A nanobody against a head-tail adaptor protein from Hyphomicrobiales

Let's begin with a leucine. It sits on a helix of our target, a head-tail adaptor protein from Hyphomicrobiales, and our starting nanobody gathers both loop and framework residues around it.

Here is the target, possibly one domain of the full protein: MTIGQMQELVVPEQYVAGGDDGYGNPGPGIWTGVEAWARIQPLKGSETVIAARLSGKQPVVIHLRWTPDLSDMTTAWRVRHADSGVIYDIKSVANMDEKREFLELLAERIT

And here is the starting binder: QVQLVESGGRLVQTGGSLRLSCAASGDTSSIELVGWFRQAPGKEREFVAAIDWNDGSTYYADSVAGRFTISRDNAKNTVALQMNSLKPEDTAIYYCAAEAKLGRHNYENYWGQGTQVTVSS

Predicted complex (target, then binder):
């Protein structure tokens, strides 16, 4: 995995409960995050993945460079694609080689 | 746009065989994956089999593995489902489905109208 392969601008987002909606009301919460470069590629493999693709769910693998801002990422976060507005639900998070170089996310589009 | 048309569904006896066909037309160069789903009365649609349009890899639901074979005729842009050792549980409307890649982040899904398969005991 190289930096040149990370051509997608995304926003890994964390849900912050009780966020301000701009009117001082206690809201249900707000998604917040910072921009990051990523590689997004279709997930291949099992019968379950293939069935999901044919039904329109678009499972993907998202690769991100590890940063301190992303050290706490969990499956409760989501990833927003900046250019298209597509939202991906994170299904798993892995820190490749435990060396804090890259994160690998299994994710699925939430239309 | 891609159009899918299924054919071959009919009544067969338990233990029999049947071959379904799905003809794809339109912008078939964008197809990545073609497969079959089925829906029995009162049940949710379930995956049956699929073939990768690029590398030919095949995938099967556990309930049909070893009995059904999916194949592609490259010259005719058709996909076939050979169904052997049919059981009453295989009775359903069979739908052809496709995934097409229209752009880097733009995929579309297409469905045929379905073909009825009935397996009598």
């Amino acid at each position: 995995m190289t930096i040149g392969q990370m051509q997608e601008l995304v926003v890994p987002e964390q849900y912050v409960a009780g966020g301000d909606d701009g009117y001082g009301n206690p809201g249900p919460g707000i998604w917040t995050g910072v921009e990051a470069w990523a590689r997004i590629q279709p997930l291949k493999g099992s019968e379950t993945v293939i069935a999901a693709r044919l039904s329109g769910k678009q499972p993907v693998v998202i690769h991100l460079r590890w940063t301190p801002d992303l050290s706490d990422m969990t499956t409760a976060w989501r990833v927003r694609h900046a250019d298209s507005g597509v939202i991906y639900d994170i299904k798993s998070v892995a820190n490749m080689d435990e060396k804090r170089e890259f994160l690998e996310l299994l994710a699925e589009r939430i239309t | 746009q891609v159009q899918l048309v299924e054919s071959g569904g009919r009544l067969v006896q338990t233990g029999g065989s049947l071959r379904l066909s799905c003809a794809a037309s339109g912008d078939t160069s964008s197809i990545e994956l073609v497969g079959w789903f089925r829906q029995a009365p009162g049940k949710e649609r379930e995956f049956v089999a699929a073939i990768d349009w690029n590398d030919g890899s095949t995938y099967y639901a556990d309930s049909v593995a070893g009995r059904f074979t999916i194949s592609r005729d490259n010259a005719k842009n058709t996909v076939a489902l050979q169904m052997n050792s049919l059981k009453p549980e295989d009775t359903a409307i069979y739908y052809c489905a496709a995934e097409a890649k229209l752009g880097r982040h733009n995929y579309e899904n297409y469905w045929g109208q379905g073909t009825q398969v009935t397996v009598s005991s």

Numbering runs sequentially along each chain, with no antibody scheme applied. Every structure and binding effect you will meet is computed, so however believable, it remains a prediction that nobody has measured.

That leucine is the target's Leu54, and its helical neighbours include Glu47, Ile50, Ala51 and Arg53. The binder covers this stretch with Leu33 from CDR1, Tyr59 from CDR2, and Phe37 and Phe47 from the framework. In CDR3, Glu99 pairs with the target's Arg53, Asn109 hydrogen-bonds to the helix backbone, Tyr107 rests on Gln58, and Arg104 and His105 reach a strand residue, Glu8. We compare each mutant with the baseline, the best design so far, which for now is this one.

The first mutant has phenylalanine in place of the binder's Tyr59 and isoleucine in place of Arg104. The modelled interaction stays about the same. Phenylalanine lies against the target's Ile50 as tyrosine does, so that contact seems to need no hydroxyl. Isoleucine gives up the salt bridge to Glu8, at no evident net cost.

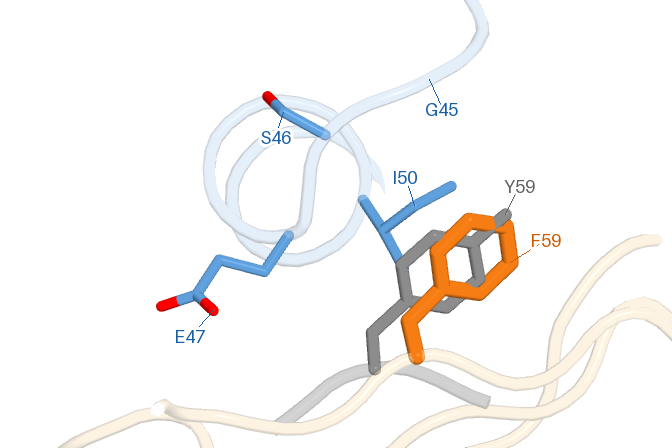
Phenylalanine in place of Tyr59 near the target's Ser46, Glu47 and Ile50, with the old side chain gray, the new one orange and target residues blue. Dashes in these pictures mark polar contacts in a single prediction; the text follows the consensus of the predictions, so the two can differ.

Next, serine in place of the binder's Arg104, on its own. Again the modelled interaction holds level. Serine only grazes the target's Glu8, so the lost salt bridge apparently contributes little, perhaps because water competes well for both charges.

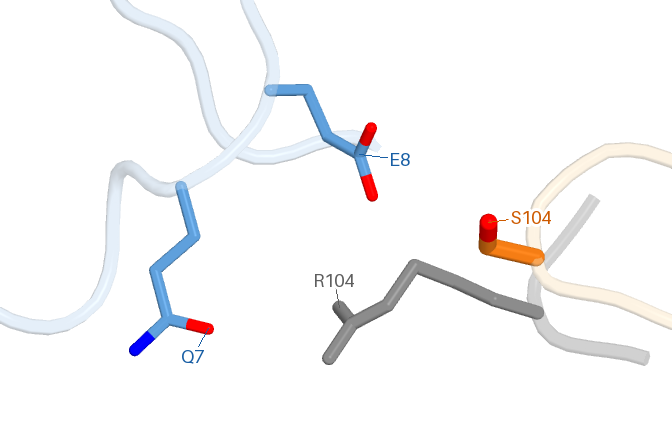
Serine in place of Arg104, with the target's Gln7 and Glu8.

With phenylalanine in place of Tyr107 in CDR3, the modelled interaction is essentially unchanged. Either ring rests against the target's Gln58, and this hydroxyl also looks dispensable.

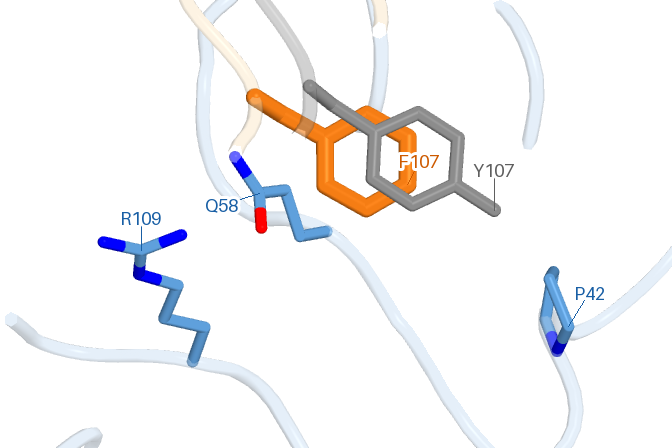
Phenylalanine in place of Tyr107, with the target's Pro42, Gln58 and Arg109.

Now take glutamine in place of the binder's Leu33 and leucine in place of Tyr107. There is no real shift in the modelled interaction. Glutamine keeps the contacts with the target's Ile50 and Leu54 but lets go of Arg53, while Leu107 hardly reaches Gln58. Both positions seem to allow some latitude.

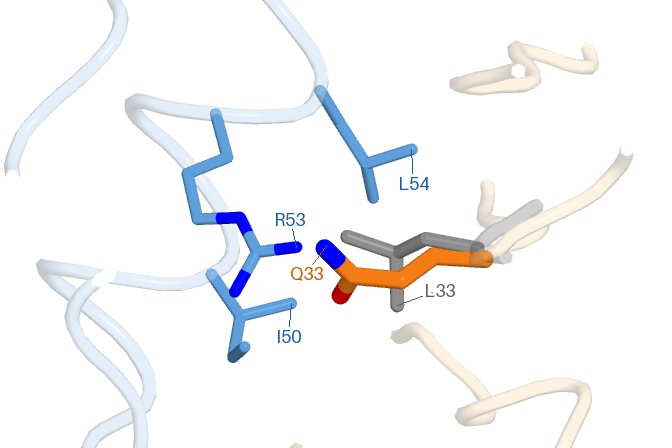
Glutamine in place of Leu33, with the target's Ile50, Arg53 and Leu54.

Methionine in place of the binder's Val34, together with alanine in place of Glu99, makes the modelled interaction weaker. The valine only brushes the target's Leu54, whereas the glutamate lies along Arg53 and pairs with its charge. Alanine can form no such pair, but this mutant has no reliable placement on the target, and we cannot say which replacement is responsible.

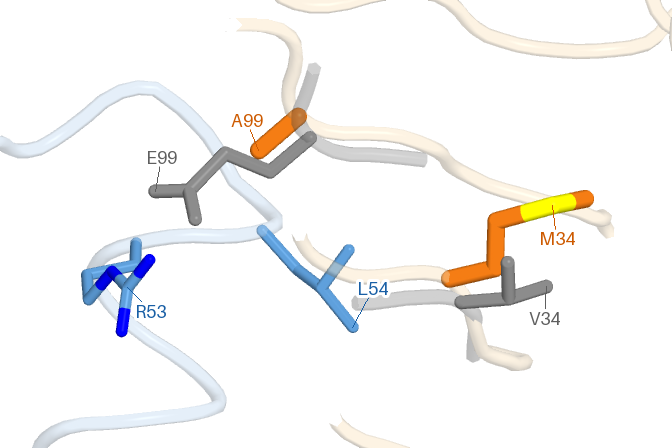
Alanine in place of Glu99 and methionine in place of Val34, with the target's Arg53 and Leu54.

Then comes glutamate in place of the binder's Leu33, with tryptophan in place of Ala50 in CDR2. The modelled interaction gets much weaker, and the complex has no dependable arrangement. Both original side chains face the target's Ile50 and Leu54, the alanine only lightly. A charge against those greasy residues could be costly, and so could a bulky ring in an alanine's space.

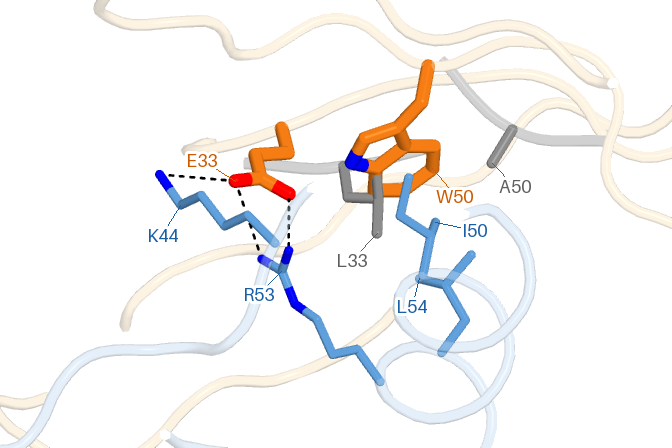
Glutamate in place of Leu33 and tryptophan in place of Ala50, with the target's Lys44, Ile50, Arg53 and Leu54.

We return to phenylalanine in place of the binder's Tyr107, now with serine in place of Asn109. The modelled interaction barely moves. Phe107 stays against the target's Gln58 and adds a backbone hydrogen bond to it. Where asparagine bonds to the backbone of Arg53 and Leu54, serine bonds to that of Leu54 and Gly56, so either small polar group appears to serve.

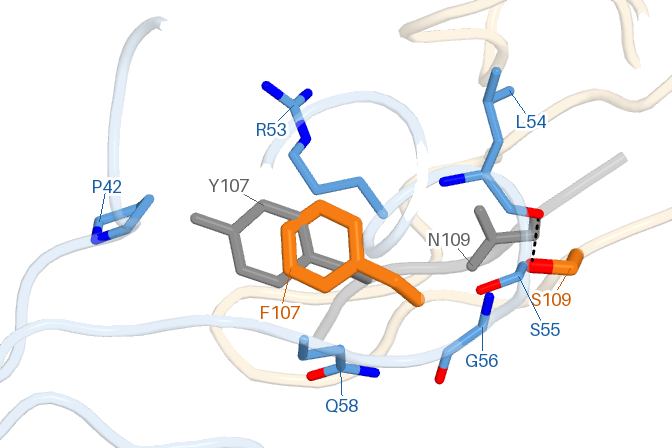
Serine in place of Asn109 and phenylalanine in place of Tyr107, with the target's Arg53, Leu54, Gly56 and Gln58.

What about tyrosine in place of the binder's Val34 and leucine in place of Ala97? The modelled interaction is much as before. Tyr34, like valine, scarcely meets the target's Leu54. Leu97 does close up against it, as does the binder's Phe47, yet the extra hydrophobic contact brings no clear benefit.

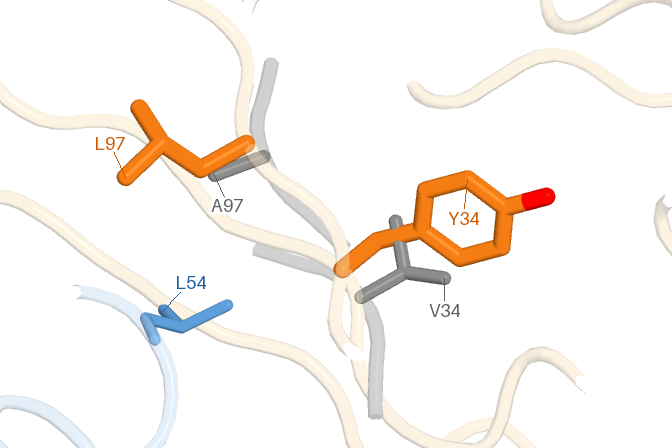
Leucine in place of Ala97 and tyrosine in place of Val34, with the target's Leu54.

Leucine in place of the binder's Val34, alone, leaves the modelled interaction about where it is. The longer side chain still only skims the target's Leu54, and the binder's Phe47 loses touch with Glu47 without apparent penalty.

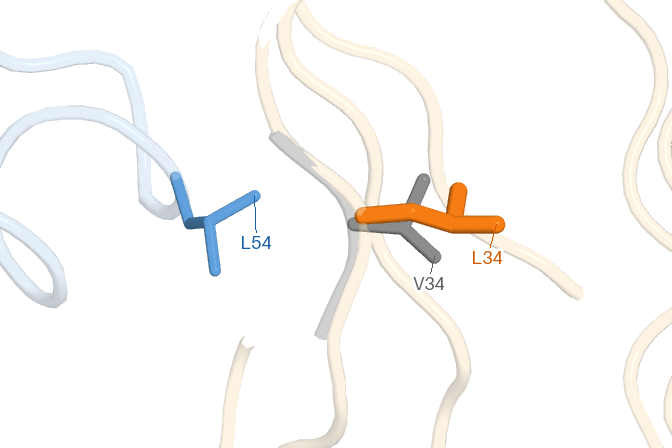
Leucine in place of Val34, with the target's Leu54.

Put proline in place of the binder's Gly35 and glutamine in place of Tyr59, and the modelled interaction weakens sharply. No trustworthy complex emerges. The glycine lies at the edge of the target's Leu54, where proline might crowd the helix or distort the binder's backbone. Glutamine also takes the aromatic ring away from Ile50. Either could contribute.

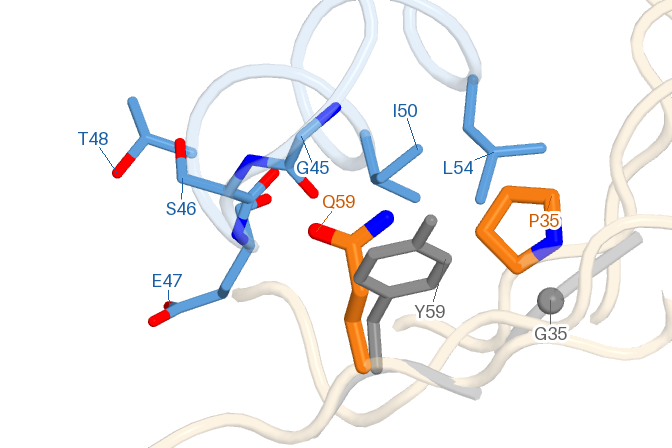
Glutamine in place of Tyr59 and proline in place of Gly35, laid onto the baseline's pose near the target's Glu47, Ile50 and Leu54.

Combining tyrosine in place of the binder's Val34 with phenylalanine in place of Tyr107 makes little difference to the modelled interaction. Position 34 stays marginal to the target's Leu54, and the ring at 107 stays on Gln58. The binder's Glu99 picks up a hydrogen bond to Gln58, to no noticeable effect.

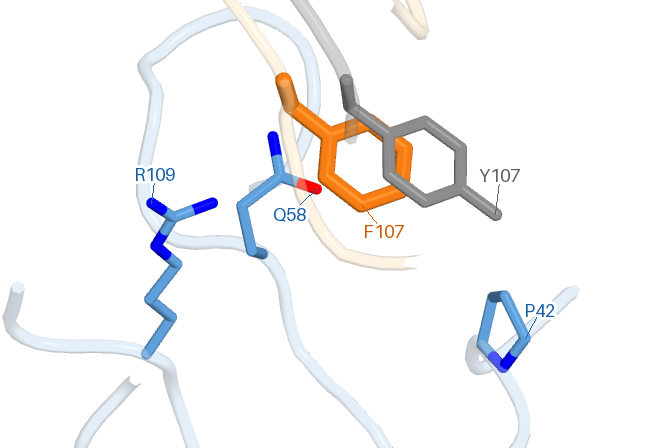
Phenylalanine in place of Tyr107, with the target's Pro42, Gln58 and Arg109.

Now valine in place of the binder's Glu99. The modelled interaction remains about the same. Valine gives up the salt bridge and hardly touches the target's Arg53 or Leu54, but the binder's Glu32 steps in to pair with Arg53, which may compensate. So losing the charge at 99 is not enough to explain the earlier mutant with alanine there.

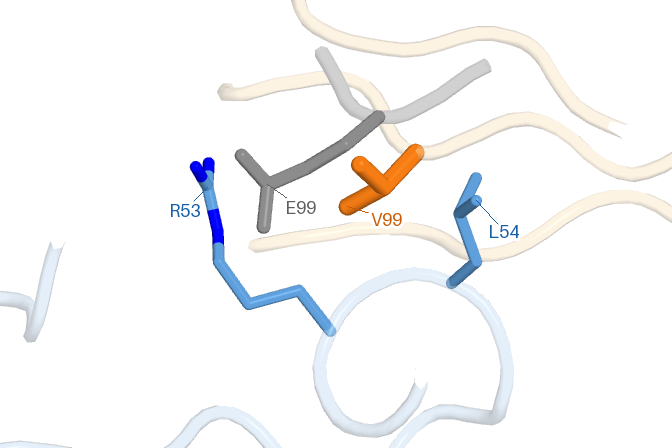
Valine in place of Glu99, with the target's Arg53 and Leu54.

With aspartate in place of the binder's Asn54 and glutamine in place of Glu99, the modelled interaction gets stronger. Position 54, in CDR2, has no steady target contact before or after. Gln99 still lies along the target's Arg53 and now hydrogen-bonds to both its side chain and its backbone, plausibly because an amide can donate as well as accept. The binder's Glu32 pairs with Arg53, Asp52 pairs with Lys44, and Tyr59 reaches Ser46, while Phe47 leaves Glu47. We cannot divide the credit between the replacements, and both go into the new baseline.

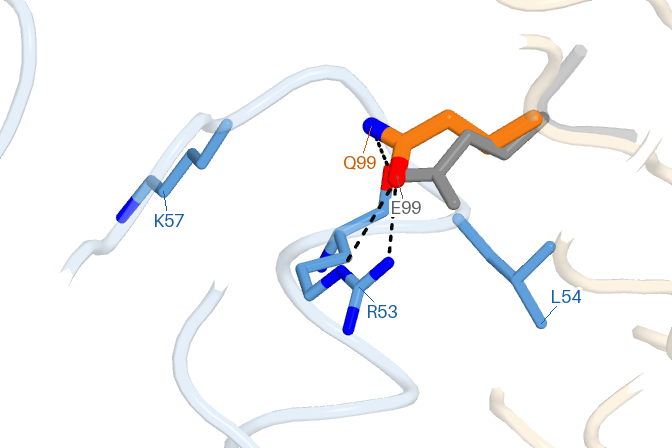
Glutamine in place of Glu99, with the target's Arg53, Leu54 and Lys57.

From there, glutamine in place of the binder's Asp54 and tyrosine in place of Ala98 leave the modelled interaction roughly level. Position 54 still has no lasting contact, and 98 only brushes the target's Leu54. The salt bridges from Glu32 to Arg53 and from Asp52 to Lys44 both vanish, which suggests that neither is essential.

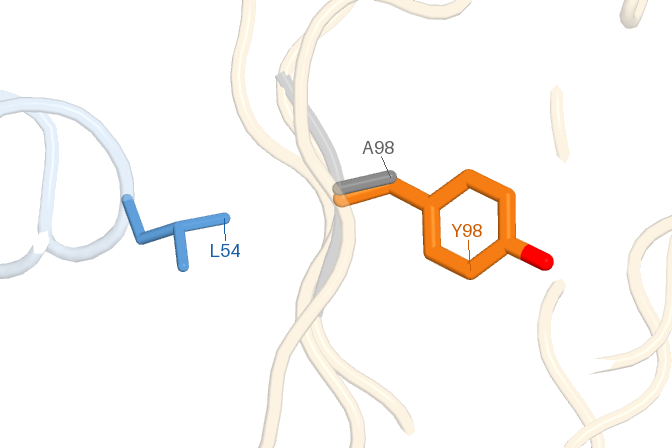
Tyrosine in place of Ala98, with the target's Leu54.

Next we have tyrosine in place of the binder's Leu33 and arginine in place of Gly35. The modelled interaction becomes far weaker, with no convincing binding arrangement. Leucine fits against the target's Ile50, Arg53 and Leu54, and glycine takes up almost no room beside Leu54. Crowding or a buried charge is a reasonable guess, though neither replacement is tested alone.

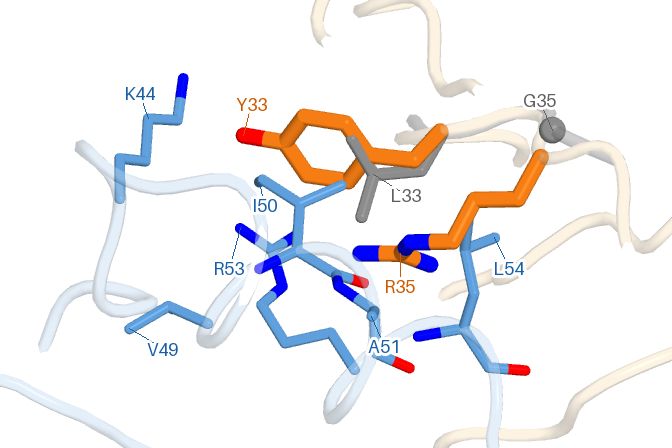
Tyrosine in place of Leu33 and arginine in place of Gly35, laid onto the baseline's pose near the target's Ile50, Ala51, Arg53 and Leu54.

For aspartate in place of the binder's Glu32 and methionine in place of Leu33, the modelled interaction is about unchanged. The shorter acid still pairs with the target's Arg53. Methionine, like glutamine earlier, keeps Ile50 and Leu54 while releasing Arg53, so a flexible, uncharged chain seems acceptable here.

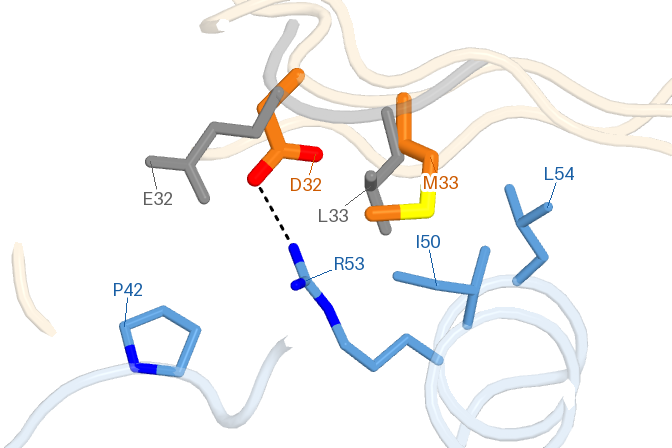
Methionine in place of Leu33 and aspartate in place of Glu32, with the target's Ile50, Arg53 and Leu54.

Histidine in place of the binder's Val34, along with serine in place of Arg104, gives a stronger modelled interaction. Histidine remains at the fringe of the target's Leu54. In this baseline the arginine hydrogen-bonds to Gln7 and lies against Glu8 in a salt bridge, and serine trades all that for a hydrogen bond to Glu8. The binder's Phe47 regains Glu47, and Tyr107 makes a backbone hydrogen bond to Gln58. Serine alone changed little in the starting design, so the gain may depend on histidine or on the newer background; the contacts do not settle it. This pair joins the baseline.

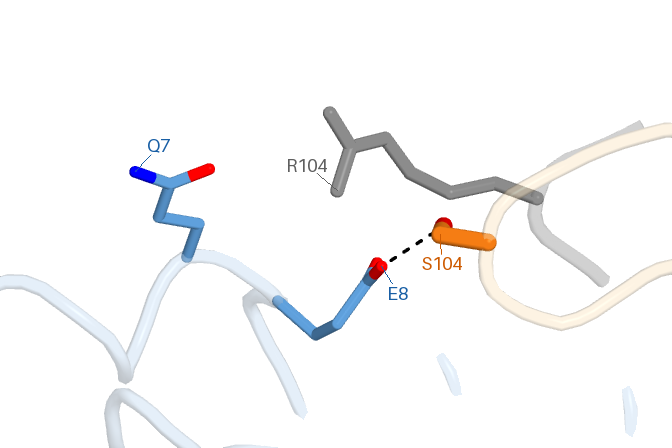
Serine in place of Arg104, with the target's Gln7 and Glu8.

With isoleucine in place of His105 in CDR3, the modelled interaction gets stronger. Histidine sits against the target's His81, Ser84 and Val86 and hydrogen-bonds to Ser84. Isoleucine drops Ser84, keeps His81 and Val86, and reaches Glu8 and Ile40. A branched hydrocarbon probably suits this largely nonpolar patch of strands better than a polar ring does. Elsewhere the binder's Asp55 pairs with Lys44, Tyr59 meets Gly45, and Asn106 hydrogen-bonds to Arg109. This replacement stands alone, so it earns the credit, and we keep it.

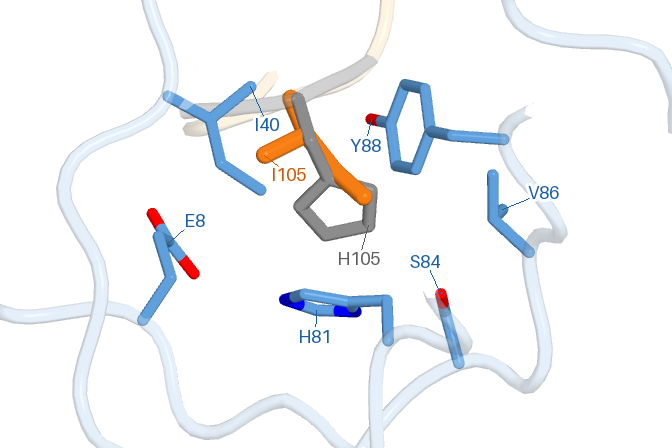
Isoleucine in place of His105, with the target's Glu8, Ile40, His81, Ser84 and Val86.

That mutant is our best overall, carrying His34, Asp54, Gln99, Ser104 and Ile105. Its modelled interaction is far stronger than the starting design's, and its interface is predicted with confidence.

Here is its sequence: QVQLVESGGRLVQTGGSLRLSCAASGDTSSIELHGWFRQAPGKEREFVAAIDWDDGSTYYADSVAGRFTISRDNAKNTVALQMNSLKPEDTAIYYCAAQAKLGSINYENYWGQGTQVTVSS

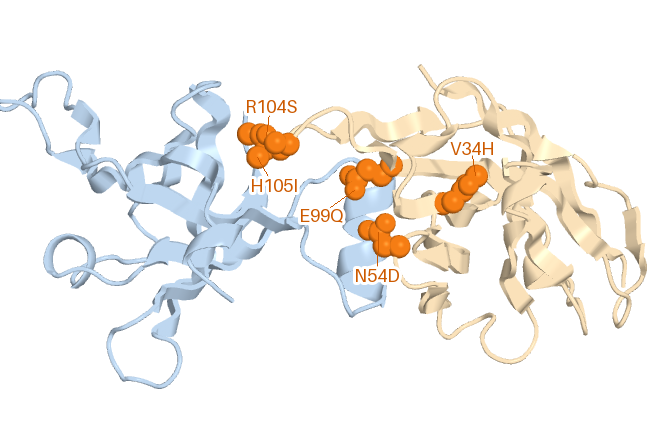
The whole final complex, with the target pale blue, the binder pale orange and side chains that differ from the start as orange spheres.

So what does this target want? The predictions favor a close, mostly nonpolar cover for its Ile50, Ala51 and Leu54, supplied by the binder's Leu33, Phe37, Phe47 and a ring at 59, with Trp111 resting on Ser55. Position 33 also accepts methionine or glutamine. For the target's Arg53, they favor glutamine at 99, at least in company with Asp54, and a small polar residue at 109 serves the nearby backbone.

On the strands, the predictions favor isoleucine at the binder's 105, against the target's Ile40, His81 and Val86. Serine at 104 suffices for Glu8, Asn106 bonds to Arg109, and 107 is tolerant. The binder's Asp52 and Asp55 meet Lys44, though salt bridges often come and go here with little predicted effect. The binder's Asp62 remains near the like charge of Glu47, and no mutant tests it.

What the predictions disfavor, above all, is bulk, charge or proline close to the target's helix. The largest losses involve glutamate or tyrosine at the binder's 33, proline or arginine at 35, tryptophan at 50 and glutamine at 59, and a lesser one involves methionine at 34 with alanine at 99. All come in pairs, so the blame is uncertain, but the cautious course is to keep Gly35 and Ala50 small and leave room for the target's Leu54.